# Refining a minibinder against a Glomeraceae SAM domain

The binder covers a mostly helical surface near the N-terminus of its target, a SAM domain-containing protein from Glomeraceae. Tyrosine and valine side chains form a nonpolar patch there, flanked by glutamates, aspartates and arginines. Every effect on binding described here is a prediction, drawn from structures that are themselves computed rather than measured.

Target sequence: MSEIIHYDTEELISYLRVHDDLQQLIEEDFDIIRKERITGRSFLKLTEEKLRSYGMKGGPASDLADFVESLREKLGINSR

Starting binder: NQQQLLEEIQITLAIFRILLKPLRSLDRTIEERNKGKKEESEEDKIRRKIIRKKMKKIYDMMEELSALAAAL

This is the structural model for those sequences.
């Protein structure tokens, strides 16, 4: 069972903060995740479009969306 | 046997989840202490690096164990 789908918002942020692929993110990006109450489960449903709608800059939004897609592939989850 | 190995992996993952809790709490405490300051103290910079390095190692090991369990 994937660990991330059970994370609450702060657990999710702690995981993202230390991930090698996401070192370019800053605390303002994580504050958006906190404000929107994104959990591990809802994180897997994020798109770049949603992240931008929450006020995230395009670069971080694109990087997070790519990470989400890569994670979904590892977990065998396809939302189609 | 494979079933016993799978059970040991799940127990180890549970232990890692328990170990992450105090590390997250410490990281949060350091972050809160330095909120609004122009510069974080050198002692806190060192502590935060150590804590985050430990969390990263634990997350990496959990990912490897999860992959191993999925292959069984």

The binder has 72 residues and meets the target with two helices. Helix 1 supplies mainly salt bridges, while helix 2 sets Arg52, Met55, Lys56 and Tyr59 around target Val18. Each step mutates the working design, the best so far, and is judged against it. Mutations carry forward only when they improve it. Residues belong to the binder unless labeled as the target's.

## 1. Glu63→Lys

Predicted affinity falls with Glu63→Lys. The glutamate, on helix 2, forms a salt bridge with target Lys74, whereas the mutant cannot be placed reliably on the target. Repulsion between the lysines is a plausible cause, though an uncertain structure cannot confirm it.

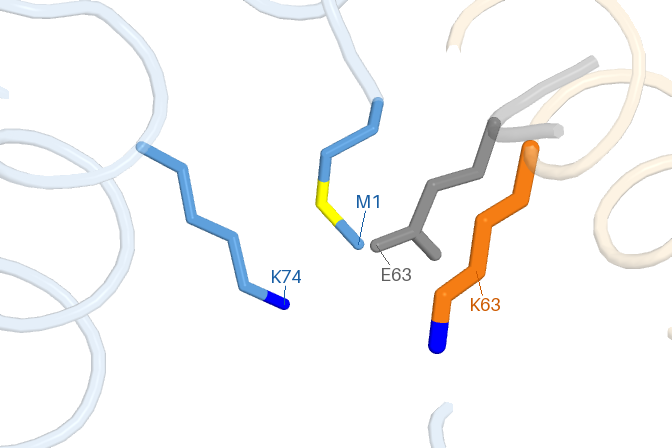
Glu63→Lys is shown with the old side chain in gray, the new one in orange, and target Met1 and Lys74 in blue. The close-ups each come from a single predicted structure, whose polar contacts are dashed; a bond that most other predictions lack is treated as absent in the text.

## 2. Leu13→Ser and Arg28→Glu

Together, Leu13→Ser and Arg28→Glu on helix 1 are predicted to be harmful. Position 13 grazes target Glu3 either way, but Glu28 gives up the arginine's salt bridge to target Glu10, and Arg24 loses its bridge to target Glu11. Adding an acid beside this acidic stretch probably hurts, although the serine may share the blame.

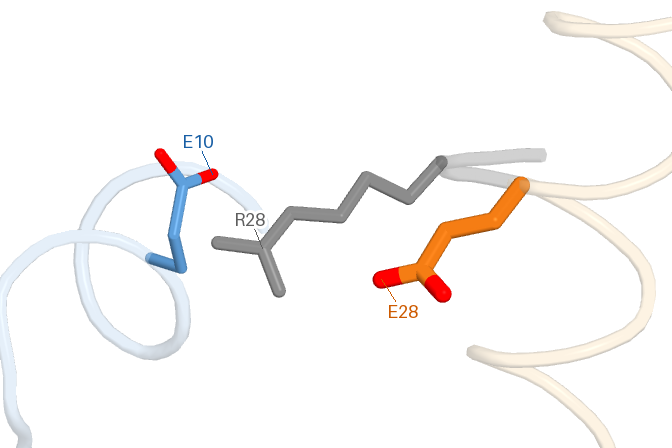
Arg28→Glu is shown with target Glu10.

## 3. Tyr59→Arg

Tyr59→Arg makes predicted affinity fall sharply. From helix 2, the tyrosine rests against target Tyr7, Ser14, Tyr15 and Val18. With arginine, no dependable binding arrangement emerges. A flexible, charged chain is probably a poor substitute for a flat ring on this largely nonpolar patch.

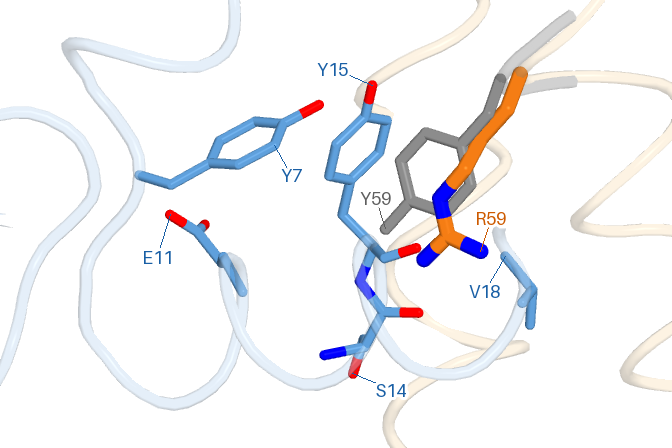
Tyr59→Arg is overlaid on the earlier design's pose, beside target Tyr7, Glu11, Ser14, Tyr15 and Val18.

## 4. Arg17→Ala and Lys56→Arg

The pairing of Arg17→Ala and Lys56→Arg is predicted to be harmless, with no real gain. On helix 1, alanine removes a salt bridge to target Glu3. On helix 2, Arg56 keeps touching target Val18 and trades a bridge to target Asp20 for a hydrogen bond to the valine's backbone and contact with target His19. Gains and losses may cancel, and neither mutation is kept.

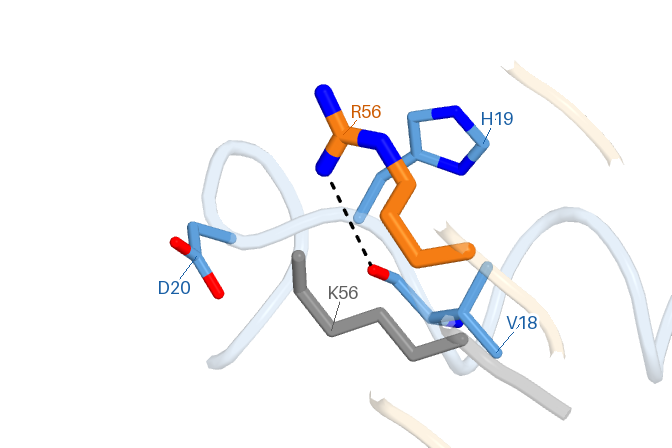
Lys56→Arg is shown with target Val18, His19 and Asp20.

## 5. Arg48→Lys

With Arg48→Lys, predicted affinity rises sharply. Neither side chain at this helix 2 position makes lasting contact with the target, and both are positive, so the contacts do not explain the gain. Lys48 enters the working design.

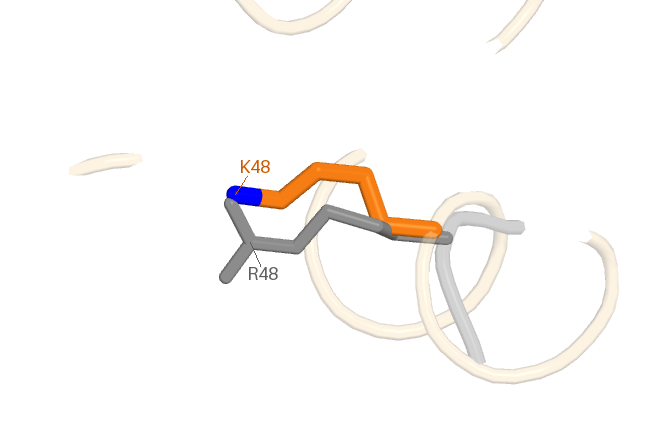
Arg48→Lys is shown with no target residue near enough to draw.

## 6. Arg24→His and Arg28→Pro

Arg24→His with Arg28→Pro is predicted to be very harmful. His24 hydrogen-bonds to target Ser14 but loses the salt bridge to target Glu11. Pro28 drops a glancing contact with target Glu10, while Leu13 settles against target Glu3. Proline lacks the backbone amide hydrogen that a helix relies on and may distort helix 1, but its effect cannot be separated from the histidine's.

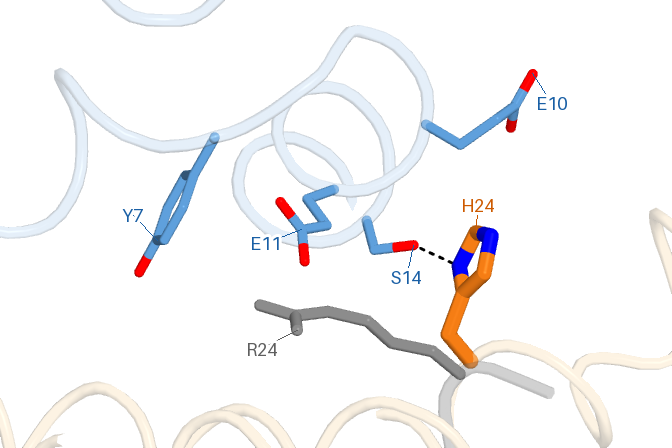
Arg24→His is shown with target Tyr7, Glu10, Glu11 and Ser14.

## 7. Leu13→Gly

After Leu13→Gly, predicted affinity falls. Leucine only brushes target Glu3, and glycine loses even that. Because the contact is so light, some of the cost may come from glycine's flexibility, which tends to destabilize helices.

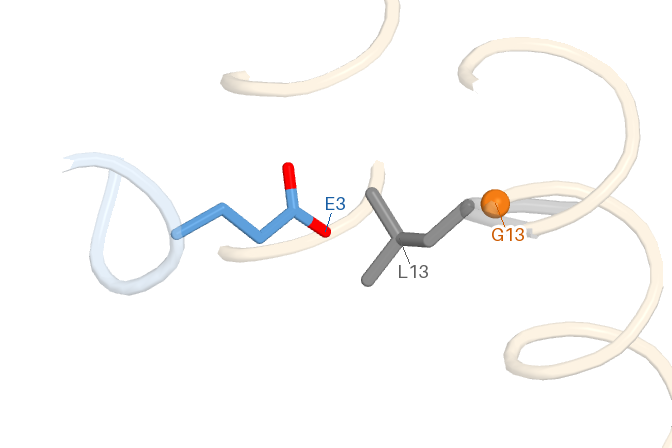
Leu13→Gly is shown beside target Glu3.

## 8. Arg17→Trp

Predicted affinity falls steeply with Arg17→Trp. The ring leans on target Tyr7, the salt bridge to target Glu3 disappears, and Met62 also loses touch with that glutamate. Alanine removes the same bridge in step 4 at no net cost, albeit alongside another mutation, so tryptophan's bulk seems a likelier problem than the missing charge.

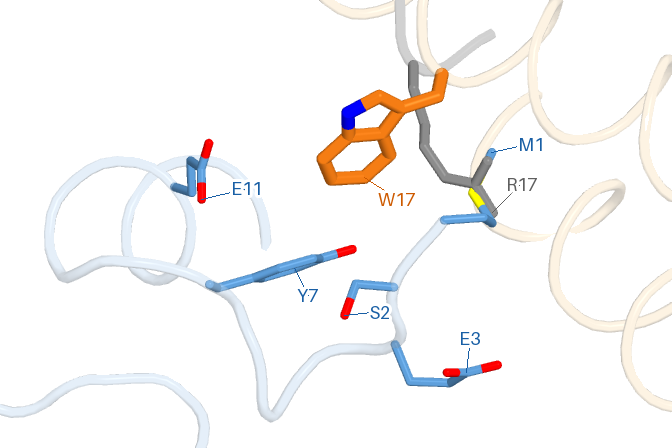
Arg17→Trp is shown with target Met1, Ser2, Glu3, Tyr7 and Glu11.

## 9. Asp27→Glu and Glu31→Asp

Combining Asp27→Glu and Glu31→Asp on helix 1 is predicted to be harmful. Position 27 keeps its salt bridge to target Arg17. Position 31 no longer sits near the like charge of target Glu27 and now skims target Arg17. These contacts offer no clear reason for the loss, which shows that preserving charge does not guarantee a neutral result.

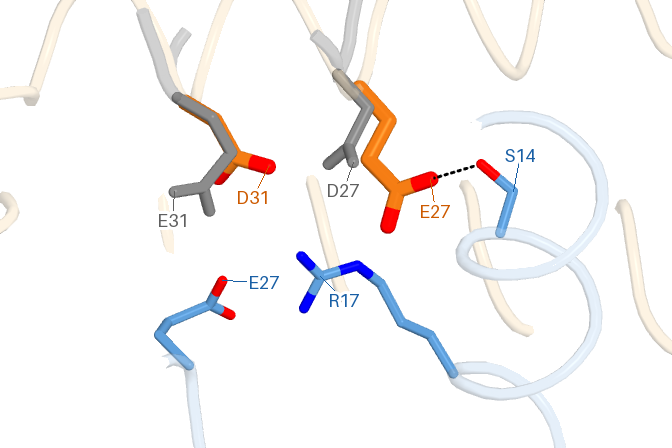
Asp27→Glu and Glu31→Asp are shown with target Ser14, Arg17 and Glu27.

## 10. Met55→His

Met55→His is predicted to be harmful. Histidine presses more closely on target Val18 than methionine does, and Glu63 gains a hydrogen bond to target Tyr15, so the contacts alone would suggest the opposite. One possibility is that shielding a polar ring from water beside a valine costs more than the packing returns.

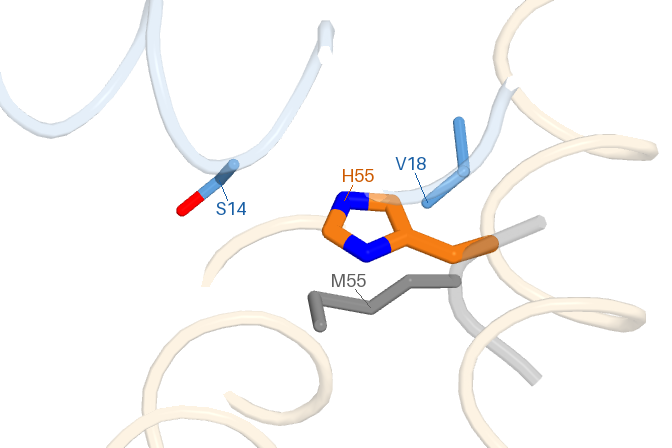
Met55→His is shown with target Ser14 and Val18.

## 11. Arg52→Val and Ala70→Phe

When Arg52→Val and Ala70→Phe are made on helix 2, predicted affinity falls a long way. Arg52 lies along target Arg17 and Val18, despite the nearby like charge, whereas valine reaches only target Val18. Position 70 has no stable target contact before or after. Lost reach may matter, but so may a large nonpolar ring with no partner on the target.

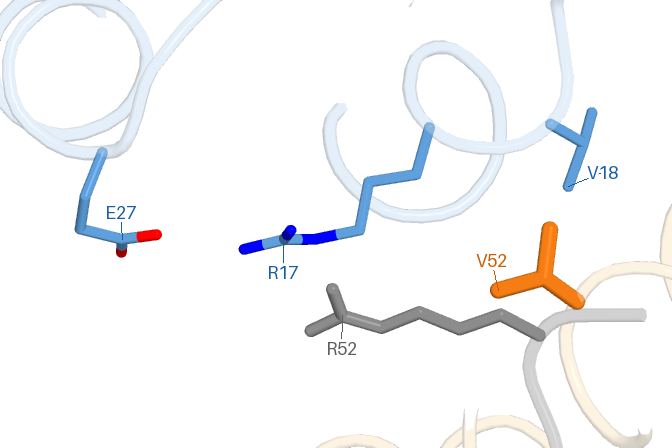
Arg52→Val is shown with target Arg17, Val18 and Glu27.

## 12. Glu31→Val and Tyr59→Phe

Glu31→Val with Tyr59→Phe is predicted to be helpful. Val31 rests against target Glu27, replacing a close approach of like charges. Phe59 contacts target Tyr7, Ser14, Tyr15 and Val18, whereas the tyrosine in the working design reaches only target Tyr15 and Val18. Less repulsion, a better-seated ring or both could account for the gain.

Contacts also shift along helix 1. Binder Arg17 leaves target Glu3 to pair with target Glu11 and hydrogen-bond to the backbone of target His6. Arg24 releases target Glu11, and Leu13 closes in on target Glu3. Both mutations join Lys48 in the working design.

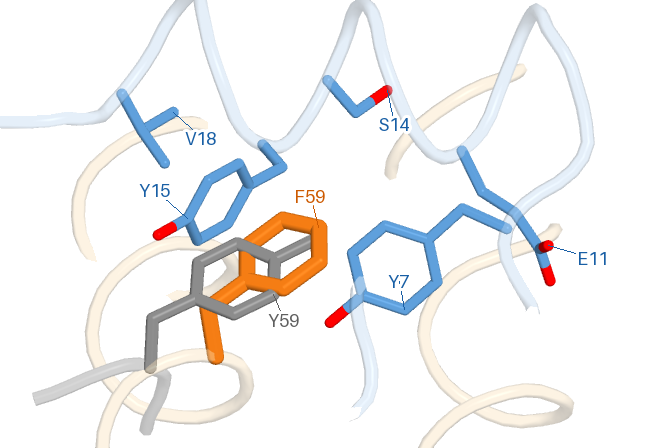
Tyr59→Phe is shown with target Tyr7, Glu11, Ser14, Tyr15 and Val18.

## 13. Met62→Leu

With Met62→Leu, predicted affinity falls sharply. Methionine extends from helix 2 to target Tyr7, while leucine merely grazes target Glu3. Several helix 1 contacts revert: binder Arg17 returns to target Glu3, Arg24 again touches target Glu11, and Leu13 loses its packing. The shorter, branched leucine may fit poorly enough to alter how the whole binder sits.

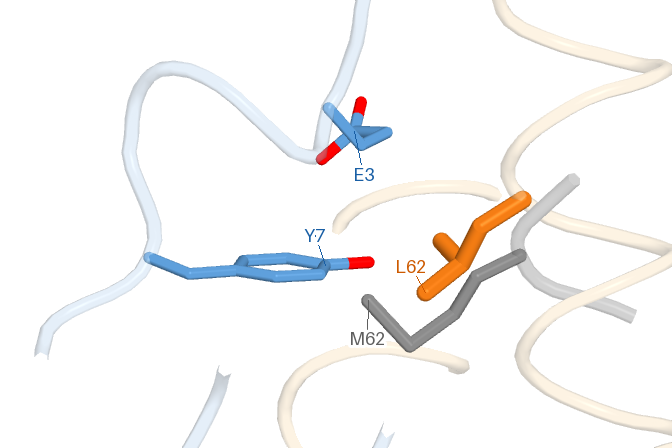
Met62→Leu is shown with target Glu3 and Tyr7.

## 14. Leu13→Lys and Ser66→Val

Leu13→Lys and Ser66→Val leave predicted affinity about level. Lys13 stays against target Glu3 and adds a salt bridge to it. On helix 2, Val66 exchanges serine's hydrogen bond to the backbone of target Met1 for packing against that residue. These changes may offset each other, and the working design retains Leu13 and Ser66.

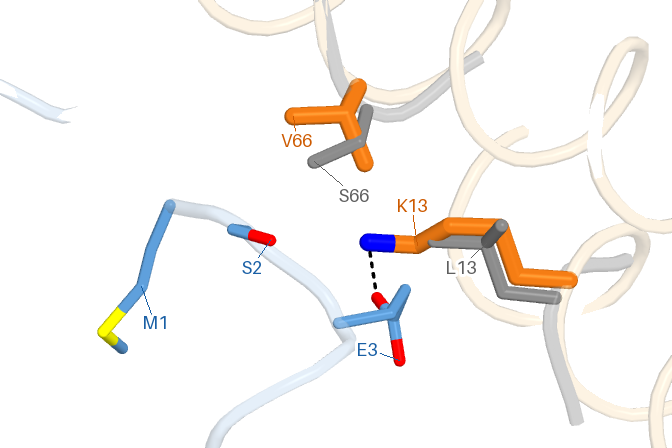
Ser66→Val and Leu13→Lys are shown with target Met1, Ser2 and Glu3.

## 15. Arg28→Asn and Lys35→Arg

Predicted affinity rises with Arg28→Asn and Lys35→Arg. Arg28 bridges to target Glu10 but also lies against the positive target Arg34, whereas neutral Asn28 hydrogen-bonds to target Arg17. In the loop, Arg35 preserves the salt bridge to target Asp31, though it too comes near target Arg34. Arg24 gains contact with target Ser14.

A neutral residue at position 28 may suit these mixed charges, but neither mutation is tested alone. Both enter the working design.

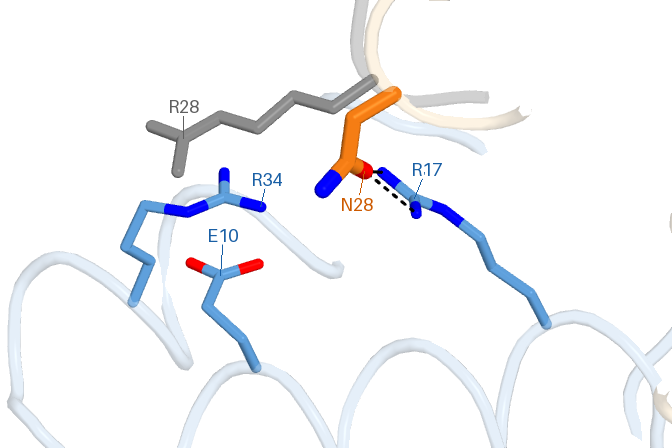
Arg28→Asn is shown with target Glu10, Arg17 and Arg34.

## 16. Arg52→Leu

Arg52→Leu is predicted to be harmful. In the working design, Arg52 forms a salt bridge to target Glu27 while lying across target Arg17 and Val18. Leucine keeps only the contact with target Arg17. Lys56 also loses its bridge to target Asp20, and Arg24 parts from target Glu10. Arginine's reach and charge pairing appear to outweigh any repulsion from target Arg17.

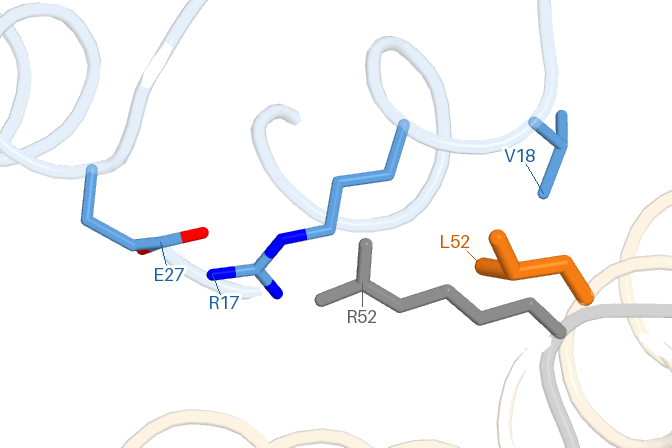
Arg52→Leu is shown with target Arg17, Val18 and Glu27.

## 17. Arg52→Gln and Lys56→Ile

Under Arg52→Gln and Lys56→Ile, predicted affinity falls. Both new residues touch target Val18, but the salt bridges from these positions to target Glu27 and Asp20 vanish. Among other shifts, Arg35 picks up target Glu27, Met62 leaves target Tyr7, and binder Arg17 loses its hydrogen bond to target His6. The missing positive charges are a plausible cause, although each mutation's share is unknown.

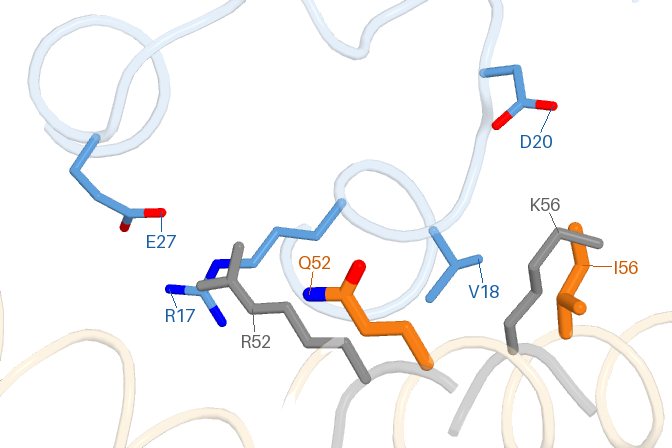
Arg52→Gln and Lys56→Ile are shown with target Arg17, Val18, Asp20 and Glu27.

## What this target wants from a binder

The best design is the working design from step 15, carrying Arg28→Asn, Glu31→Val, Lys35→Arg, Arg48→Lys and Tyr59→Phe. Its predicted affinity is far above that of the start, and its interface is modeled with confidence.

Final binder: NQQQLLEEIQITLAIFRILLKPLRSLDNTIVERNRGKKEESEEDKIRKKIIRKKMKKIFDMMEELSALAAAL

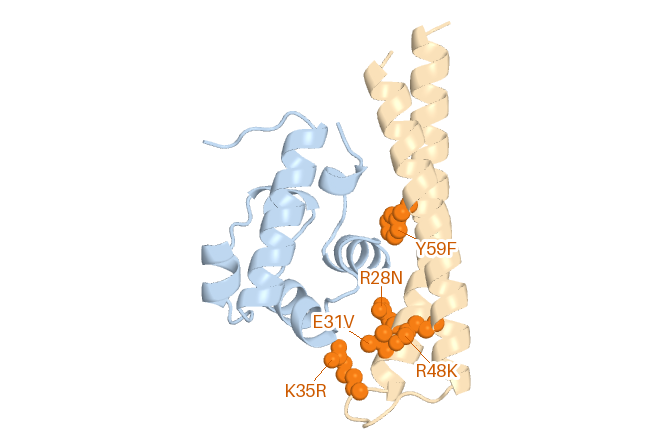
The final complex is shown with the target in pale blue, the binder in pale orange, and side chains that differ from the start as orange spheres.

The predictions favor a nonpolar center on helix 2: an aromatic ring at position 59 against target Tyr7, Tyr15 and Val18, with flexible methionines at 55 and 62. Beside it they favor long, positive side chains, with Arg52 reaching target Glu27 and, less conclusively, Lys56 reaching target Asp20. Lysine is strongly preferred to arginine at 48, for reasons the contacts do not reveal.

On helix 1, the favored design pairs binder Arg17 with target Glu11 and Asp27 with target Arg17, lays Arg24 against target Glu10 and Ser14, and keeps a sizable, helix-friendly residue at 13. Neutral Asn28 and Val31 face the target's mixed charges, and Arg35 in the loop meets target Asp31, although support for these three comes only from paired mutations.

The predictions argue against arginine at 59, lysine at 63, tryptophan at 17, leucine at 62, histidine at 55, glycine or proline within helix 1, and shorter, uncharged replacements for Arg52.